Nanobody substitutions against a Rhizobium response regulator receiver protein

The starting design is a nanobody that sits against the C-terminal helix and nearby loops of its target, a response regulator receiver protein from Rhizobium.

Target sequence: MPPDLRILIVEDEFFIATDLAQTLRDEGYAVAGPVPSVGEALMLIDEGTVAAAVLDIHLNDEHSYPVADHLARLGIPFLFLTSYVEADLPERFKNRPLISKLANVQAVVVVLQAFLT

Starting nanobody: QVQLVESGGGLVQAGGSLRLSCAASGSISSFKLVGWYRQAPGKQRELVAAINNRGGIYYADSVKGRFTLSRDNAKNTVYLQMNSLKPEDTAVYYCNVYSRGNYWGQGTQVTVSS

Predicted starting complex, target first:
């Protein structure tokens, strides 16, 4: 595998984003971002080094669904973070892993390990 | 295609135990991630327990120490042993398998009465 492949983190809450990024780095992953917006996420994906992504469903006043759609088109695996009731997730994403933002960050690590093997 | 069939749900008193089973049509040793999710009415779906193909295991803090995830490759089945059940554990439990695709069972209801 190319050694420069990165995990994209799309999360607008600084504390959560920083903690997740550090945890992934401690596990030996390179991190793209974290970035707080759809636009910035799409720019990073188009650089071509993203191997998997962790997406907060809600980013300020927008959903991350355009990022998820782009990742799906590229065949890049991803999971969603949520602090909301499940009713927010569109049908086309019901089969993606979904983790509570308040859950232990190790849940994210376990899922990402499965993506990258 | 992978097909998943959950069983073992039901009604149990608080403090009791249930063992959920998920029988898979493919070999479970070849799956990248196997896990259990739960969803109470009007609540978000949450990952309860998962095991990946590299030995990584996750339990949600709300169930750690009470729930145990295991596999039986001979029976092609994944289990969730749920002990010391609480009313808060009441939910529909879904088996989930990630491999080349992402597959879900139909769900099994667990109801814990006080």
């Amino acid at each position: 595998m190319p050694p420069d492949l990165r995990i994209l983190i799309v999360e607008d809450e600084f504390f959560i984003a920083t903690d997740l990024a550090q945890t992934l780095r401690d596990e030996g992953y390179a991190v793209a971002g974290p970035v707080p917006s759809v636009g910035e996420a799409l720019m990073l994906i188009d650089e071509g080094t993203v191997a998997a992504a962790v997406l907060d469903i809600h980013l300020n006043d927008e959903h991350s669904y355009p990022v998820a759609d782009h990742l799906a088109r590229l065949g890049i695996p991803f999971l969603f973070l949520t602090s909301y009731v499940e009713a927010d997730l569109p049908e086309r994403f019901k089969n993606r892993p979904l983790i509570s933002k308040l859950a232990n960050v190790q849940a994210v690590v376990v899922v990402l390990q499965a993506f990258l093997t | 295609q992978v097909q998943l069939v959950e069983s073992g749900g039901g009604l149990v008193q608080a403090g009791g135990s249930l063992r959920l089973s998920c029988a898979a049509s493919g070999s479970i040793s070849s799956f990248k991630l196997v896990g259990w999710y739960r969803q109470a009415p009007g609540k978000q779906r949450e990952l309860v327990a998962a095991i990946n193909n590299r030995g990584g295991i996750y339990y949600a803090d709300s169930v750690k120490g009470r729930f145990t995830l295991s596999r039986d490759n001979a029976k092609n089945t994944v289990y969730l042993q749920m002990n010391s059940l609480k009313p808060e554990d009441t939910a529909v439990y879904y088996c989930n398998v990630y491999s080349r695709g992402n597959y879900w069972g139909q769900g099994t209801q667990v109801t814990v009465s006080s």

Numbering runs sequentially along each chain, not by an antibody scheme. In the nanobody, Leu33 of CDR1 lies on target Val111 and Ala114. CDR2 covers the target from Ala107 to Thr117, and CDR3 reaches target Ala114, Phe115 and Asn95. Framework residues Gln44 and Trp104 meet the target's loops. Every structure and effect on binding here comes from computation, not experiment.

Each variant alters the working design, the best nanobody so far, and is compared with it.

1. Q: With Y98F in CDR3, is predicted binding tightened or loosened? A: Loosened, by the look of it. The binder's Tyr98 rests on target Ala114 and Phe115. Phenylalanine keeps the ring but yields no reliable pose, so the hydroxyl may matter, although the contacts do not show why.

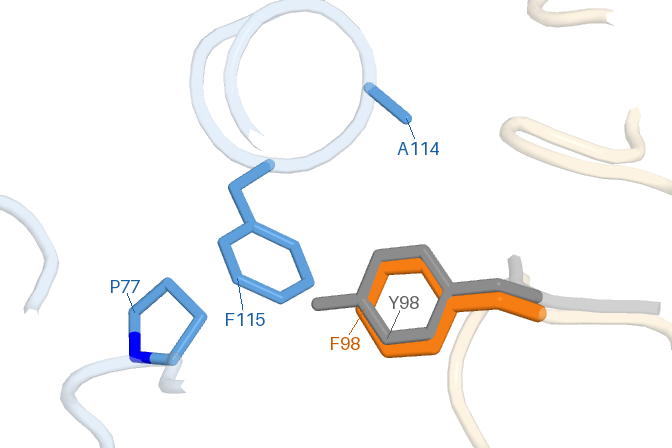
Y98F near target Pro77, Ala114 and Phe115, with the old side chain gray, the new one orange and target residues blue. Here and below, any dashes link polar atoms that lie close in one sampled model; the text goes by what most predictions agree on, which may be fewer bonds.

2. Q: Does N52I in CDR2 improve modelled complementarity with the target? A: No, predicted binding worsens. The binder's Asn52 lies against target Val110 and hydrogen-bonds to its backbone and to target Gln113. Isoleucine's side chain can make neither bond, a likely cause, though the variant cannot be placed with confidence.

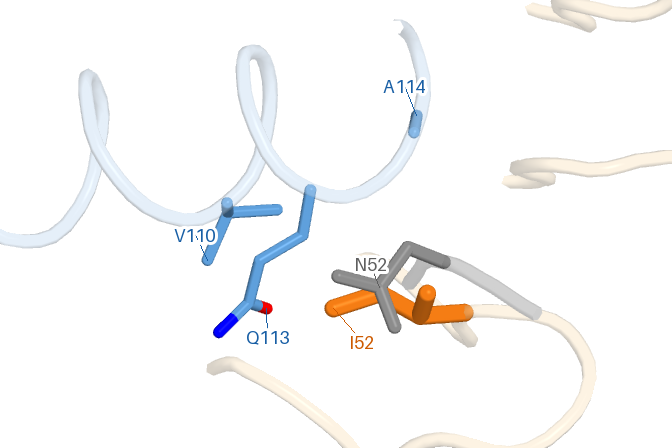
N52I beside target Val110, Gln113 and Ala114.

3. Q: If K32P went into CDR1, would the modelled complex be more or less stable? A: Less stable. The binder's Lys32 only grazes target Ala114 and Thr117. Proline may distort the backbone next to the binder's Leu33, but no dependable pose is available to check this.

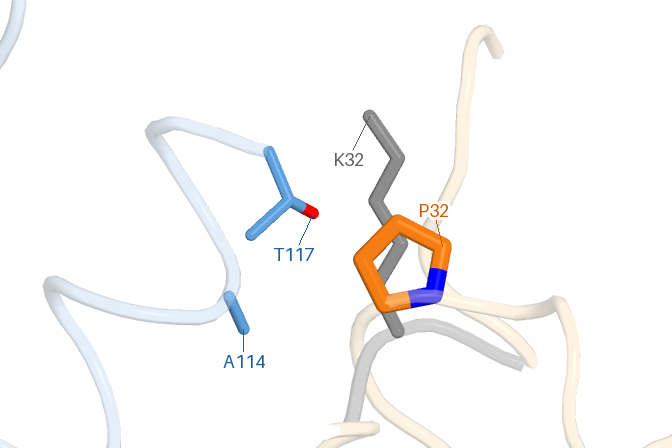
K32P with target Ala114 and Thr117.

4. Q: Does Y98E tighten or loosen predicted binding? A: It appears to loosen it, and the pose is uncertain. Glutamate replaces the ring that covers target Ala114 and Phe115 with a charge, probably a poor match for this nonpolar patch.

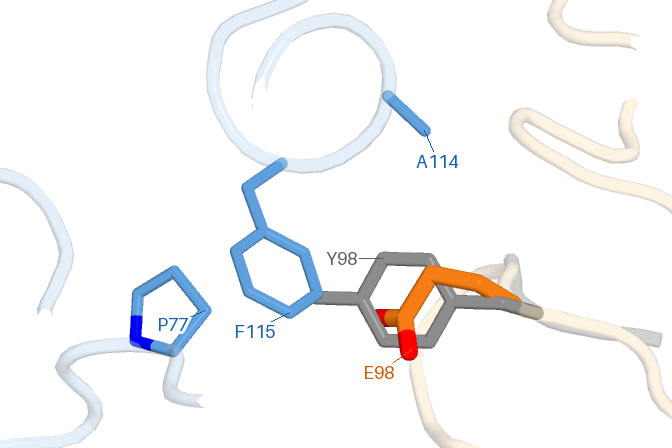
Y98E near target Pro77, Ala114 and Phe115.

5. Q: Is N52R expected to improve the fit at the interface? A: No, predicted binding worsens, with no trustworthy pose. Arginine can donate hydrogen bonds, but is probably too long to reproduce asparagine's bonds to target Val110 and Gln113.

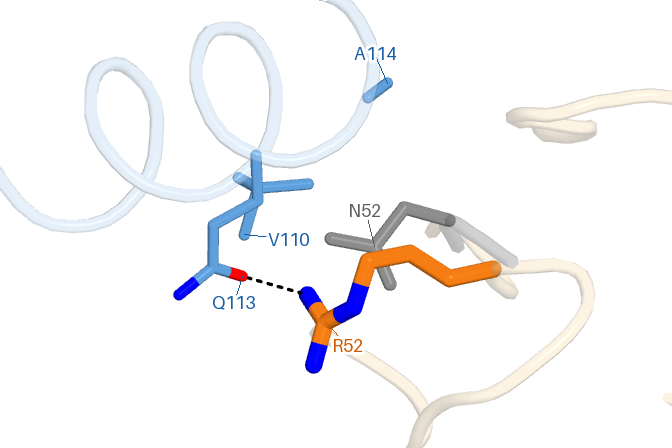
N52R beside target Val110, Gln113 and Ala114.

6. Q: With Y58Q in CDR2, would the computed complex be more or less stable? A: Less stable. The binder's Tyr58 lies across target Ala107 and Val110. Glutamine presumably covers these nonpolar side chains less well than a broad ring, though the variant's placement is unclear.

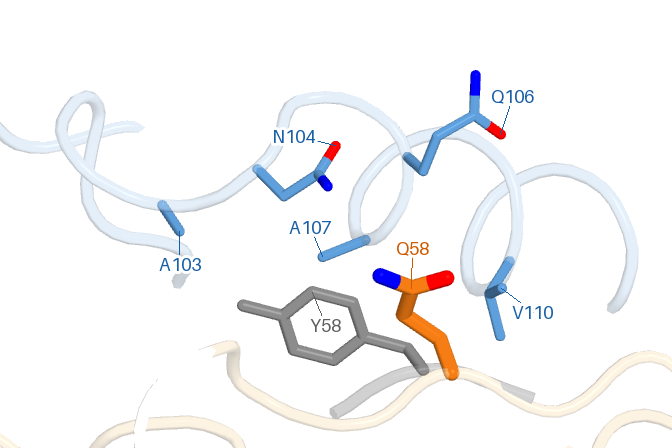
Y58Q with target Ala103, Asn104, Gln106, Ala107 and Val110.

7. Q: With N52L, is modelled binding tightened or loosened? A: Loosened, it seems, and again the pose is doubtful. Leucine approximates asparagine's shape without its polar groups, which suggests that shape cannot replace the hydrogen bonds to target Val110 and Gln113.

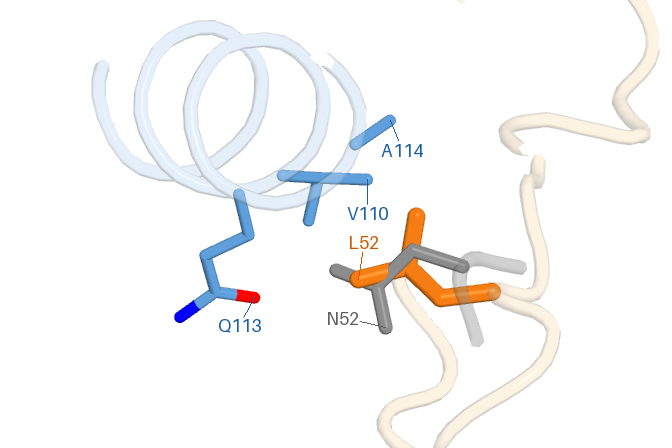
N52L beside target Val110, Gln113 and Ala114.

8. Q: Does R54L in CDR2 improve modelled complementarity? A: Yes, predicted binding improves. Arginine and leucine both rest on target Thr117, so the contacts leave the gain unexplained. A compact aliphatic group may suit threonine's methyl better than a long, charged chain. R54L enters the working design.

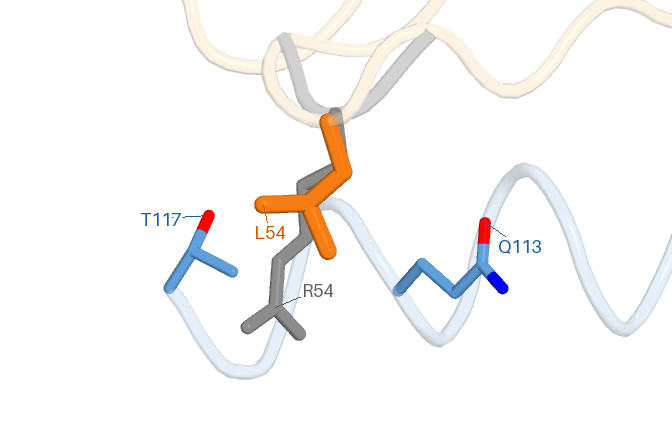
R54L next to target Gln113 and Thr117.

9. Q: If L54H went into the binder, would the predicted complex be more or less stable? A: Much less stable. Histidine still touches target Thr117, so no lost contact accounts for the drop. Together with the arginine result, this hints at a preference for a nonpolar side chain. The binder keeps Leu54.

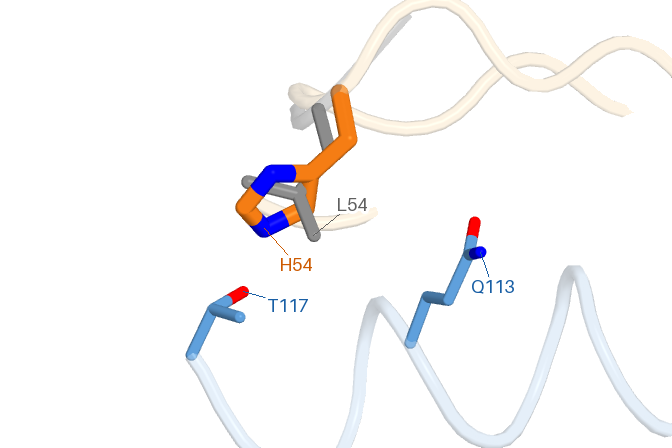
L54H next to target Gln113 and Thr117.

10. Q: With N102M in CDR3, is predicted binding tightened or loosened? A: Tightened, by the look of it. The binder's Asn102 touches target Asn95 and hydrogen-bonds to its backbone. Methionine gives up the bond, keeps the touch and reaches target Pro97, whose nonpolar ring plausibly repays the loss. N102M joins the working design.

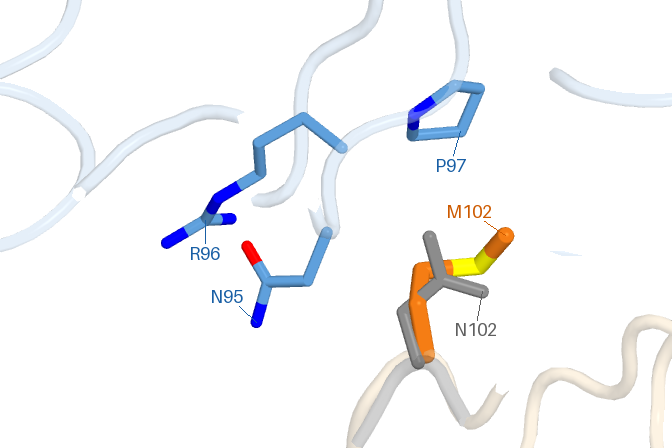
N102M by target Asn95, Arg96 and Pro97.

11. Q: Does Y58D improve the computed fit to the target? A: No, predicted binding worsens sharply. The binder's Tyr58 now spans target Gln106, Ala107 and Val110, while aspartate reaches only the first two. Uncovering the valine and bringing a charge near it are both likely costs.

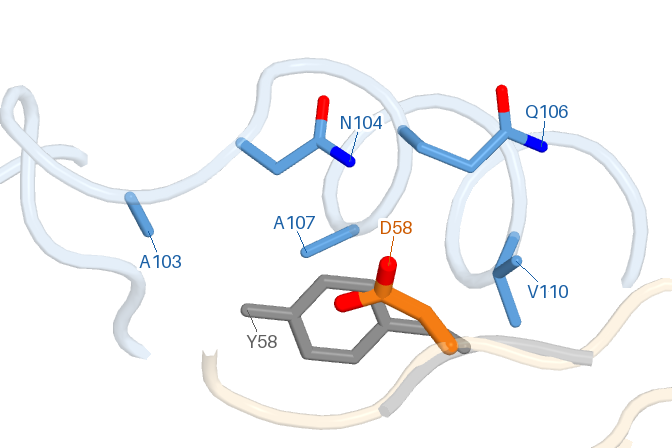
Y58D with target Ala103, Asn104, Gln106, Ala107 and Val110.

12. Q: Would N52S make the modelled complex more or less stable? A: Far less stable. Serine keeps the hydrogen bond to target Gln113 but loses the one to the Val110 backbone, along with packing on Val110 and Ala114. It seems too short for the job. The binder's Gln44 gains contact with target Val85, which evidently does not compensate.

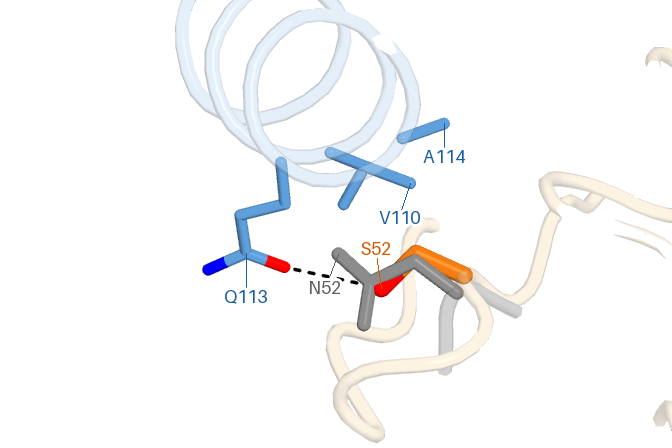
N52S beside target Val110, Gln113 and Ala114.

13. Q: With N53F in CDR2, is computed binding tightened or loosened? A: Apparently loosened. The binder's Asn53 touches and hydrogen-bonds to target Thr117. Phenylalanine touches both Thr117 and Ala114 but cannot make the bond, and the binder's Leu54 loses contact with Thr117. Those losses seem to outweigh the added packing.

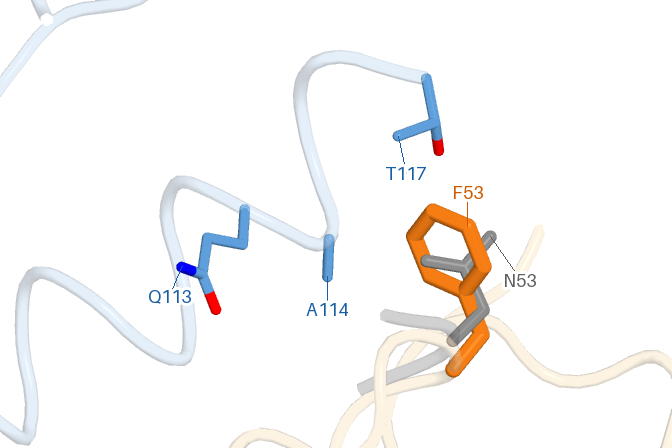
N53F near target Gln113, Ala114 and Thr117.

14. Q: Does G56R in CDR2 improve modelled complementarity? A: Yes, predicted binding improves. The binder's Gly56 only brushes target Val110 and Gln113. Arginine forms a salt bridge with target Glu27, hydrogen-bonds to Gln106 and Gln113, and lies along Val109, Val110 and Gln113. Its long stem and charged tip appear well suited to this mixed surface. Elsewhere, the binder's Lys32 settles on target Thr117, and its Gln44 makes a backbone-to-backbone hydrogen bond with target Val85. G56R is carried forward.

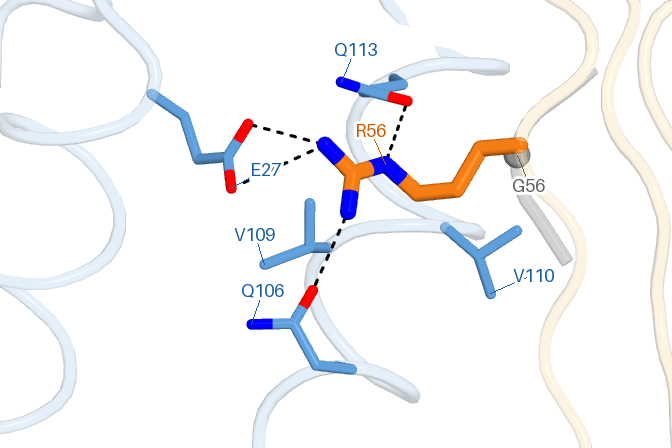
G56R among target Glu27, Gln106, Val109, Val110 and Gln113.

15. Q: If F31M went into CDR1, would the predicted complex be more or less stable? A: About equally stable. Neither side chain touches the target consistently, which may be why. The binder's Leu33 gains target Val110, while its Lys32 leaves target Thr117 and its Trp104 loses packing and a hydrogen bond with target Asn95. The working design keeps Phe31.

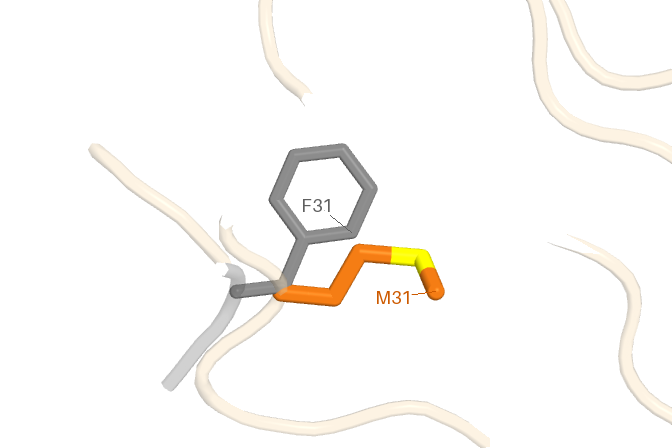
Close-up of F31M, with no target residue near enough to draw.

16. Q: With Y98T, is predicted binding tightened or loosened? A: Greatly loosened, by the look of it. Threonine makes no lasting contact where tyrosine covers target Ala114 and Phe115. Taken with the phenylalanine result, this suggests that neither a hydroxyl nor a ring suffices alone.

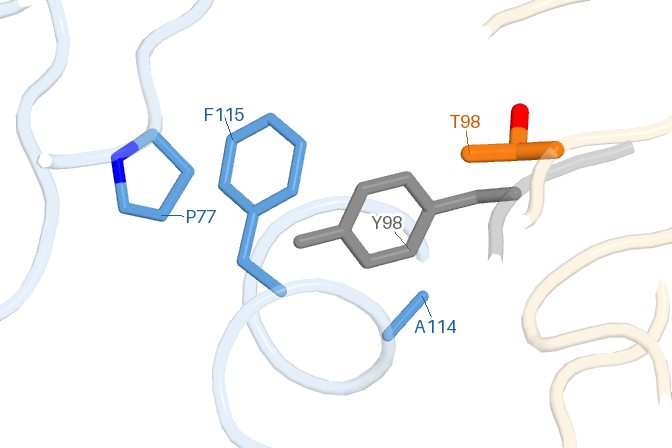
Y98T near target Pro77, Ala114 and Phe115.

17. Q: Does S29A in CDR1 improve the modelled fit? A: No, predicted binding is essentially unchanged. Neither serine nor alanine keeps contact with the target, so the hydroxyl probably contributes little to the interface. The binder retains Ser29.

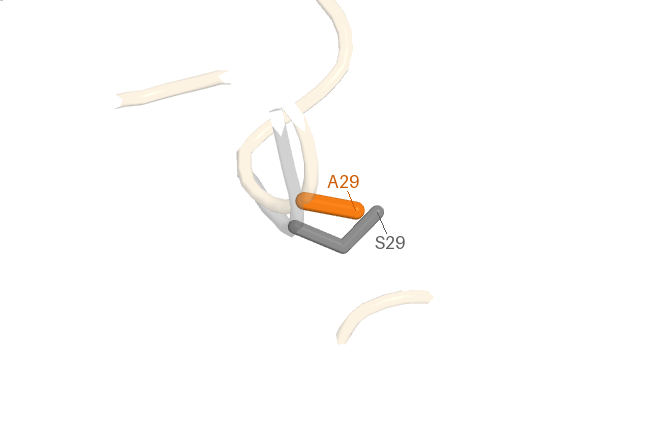
Close-up of S29A, with no target residue near enough to draw.

18. Q: If N52D went into the binder, would the computed complex be more or less stable? A: Much less stable, with no credible pose. Aspartate matches asparagine in size but swaps the amide's hydrogen-bond donor for a negative charge. It probably cannot satisfy the backbone carbonyl of target Val110.

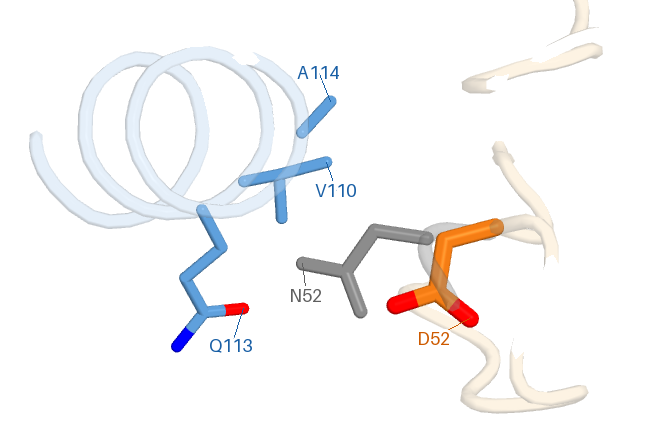
N52D beside target Val110, Gln113 and Ala114.

19. Q: With A50I in CDR2, is modelled binding tightened or loosened? A: Seemingly neither. Both side chains rest on target Val110, and shifts elsewhere may cancel out. The binder's Leu33, Gln44 and Tyr58 gain target Val110, Tyr84 and Asn104, respectively. Its Lys32 and Leu54 lose target Thr117 and Gln113, and Gln44 loses its backbone bond to target Val85. The binder keeps Ala50.

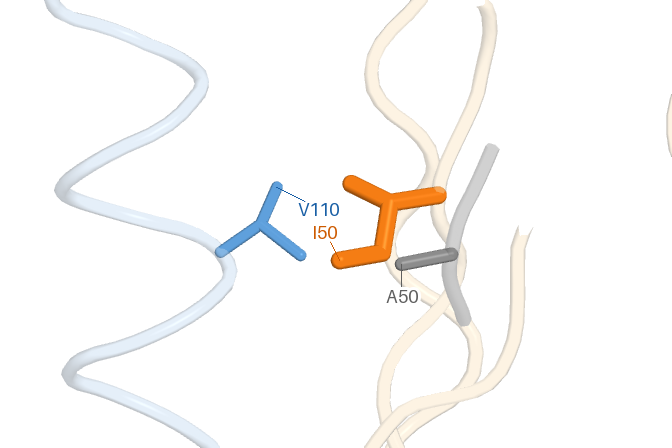
A50I next to target Val110.

The best design overall carries R54L/G56R/N102M. It is predicted to bind far better than the starting nanobody, with moderate confidence in the modelled interface.

Final nanobody: QVQLVESGGGLVQAGGSLRLSCAASGSISSFKLVGWYRQAPGKQRELVAAINNLGRIYYADSVKGRFTLSRDNAKNTVYLQMNSLKPEDTAVYYCNVYSRGMYWGQGTQVTVSS

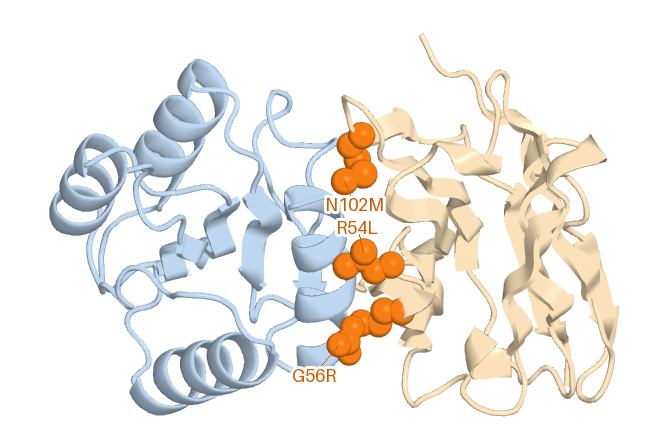
The whole final complex, with the target pale blue, the binder pale orange and the side chains that differ from the start as orange spheres.

The predictions favor a binder that covers the nonpolar face of the target's C-terminal helix and adds well-placed polar bonds. On the binder, they favor Tyr58 over target Ala107 and Val110, and Tyr98 over target Ala114 and Phe115. Position 52 wants asparagine, which bonds to both the target's Val110 backbone and Gln113. Beside target Thr117, the preference is for a hydrogen-bonding residue at 53 and an aliphatic one such as leucine at 54. A long, positive side chain at 56 reaches target Glu27, and a flexible nonpolar one at 102 meets target Pro97. The binder's Leu33, Gln44, Leu47 and Trp104 also contact the target, but their preferences are untested.

The predictions argue against every replacement tried for the binder's Asn52, Tyr58 and Tyr98, and against proline at 32, phenylalanine at 53 and histidine at 54. The substitutions tried at 29, 31 and 50 offer no clear predicted gain.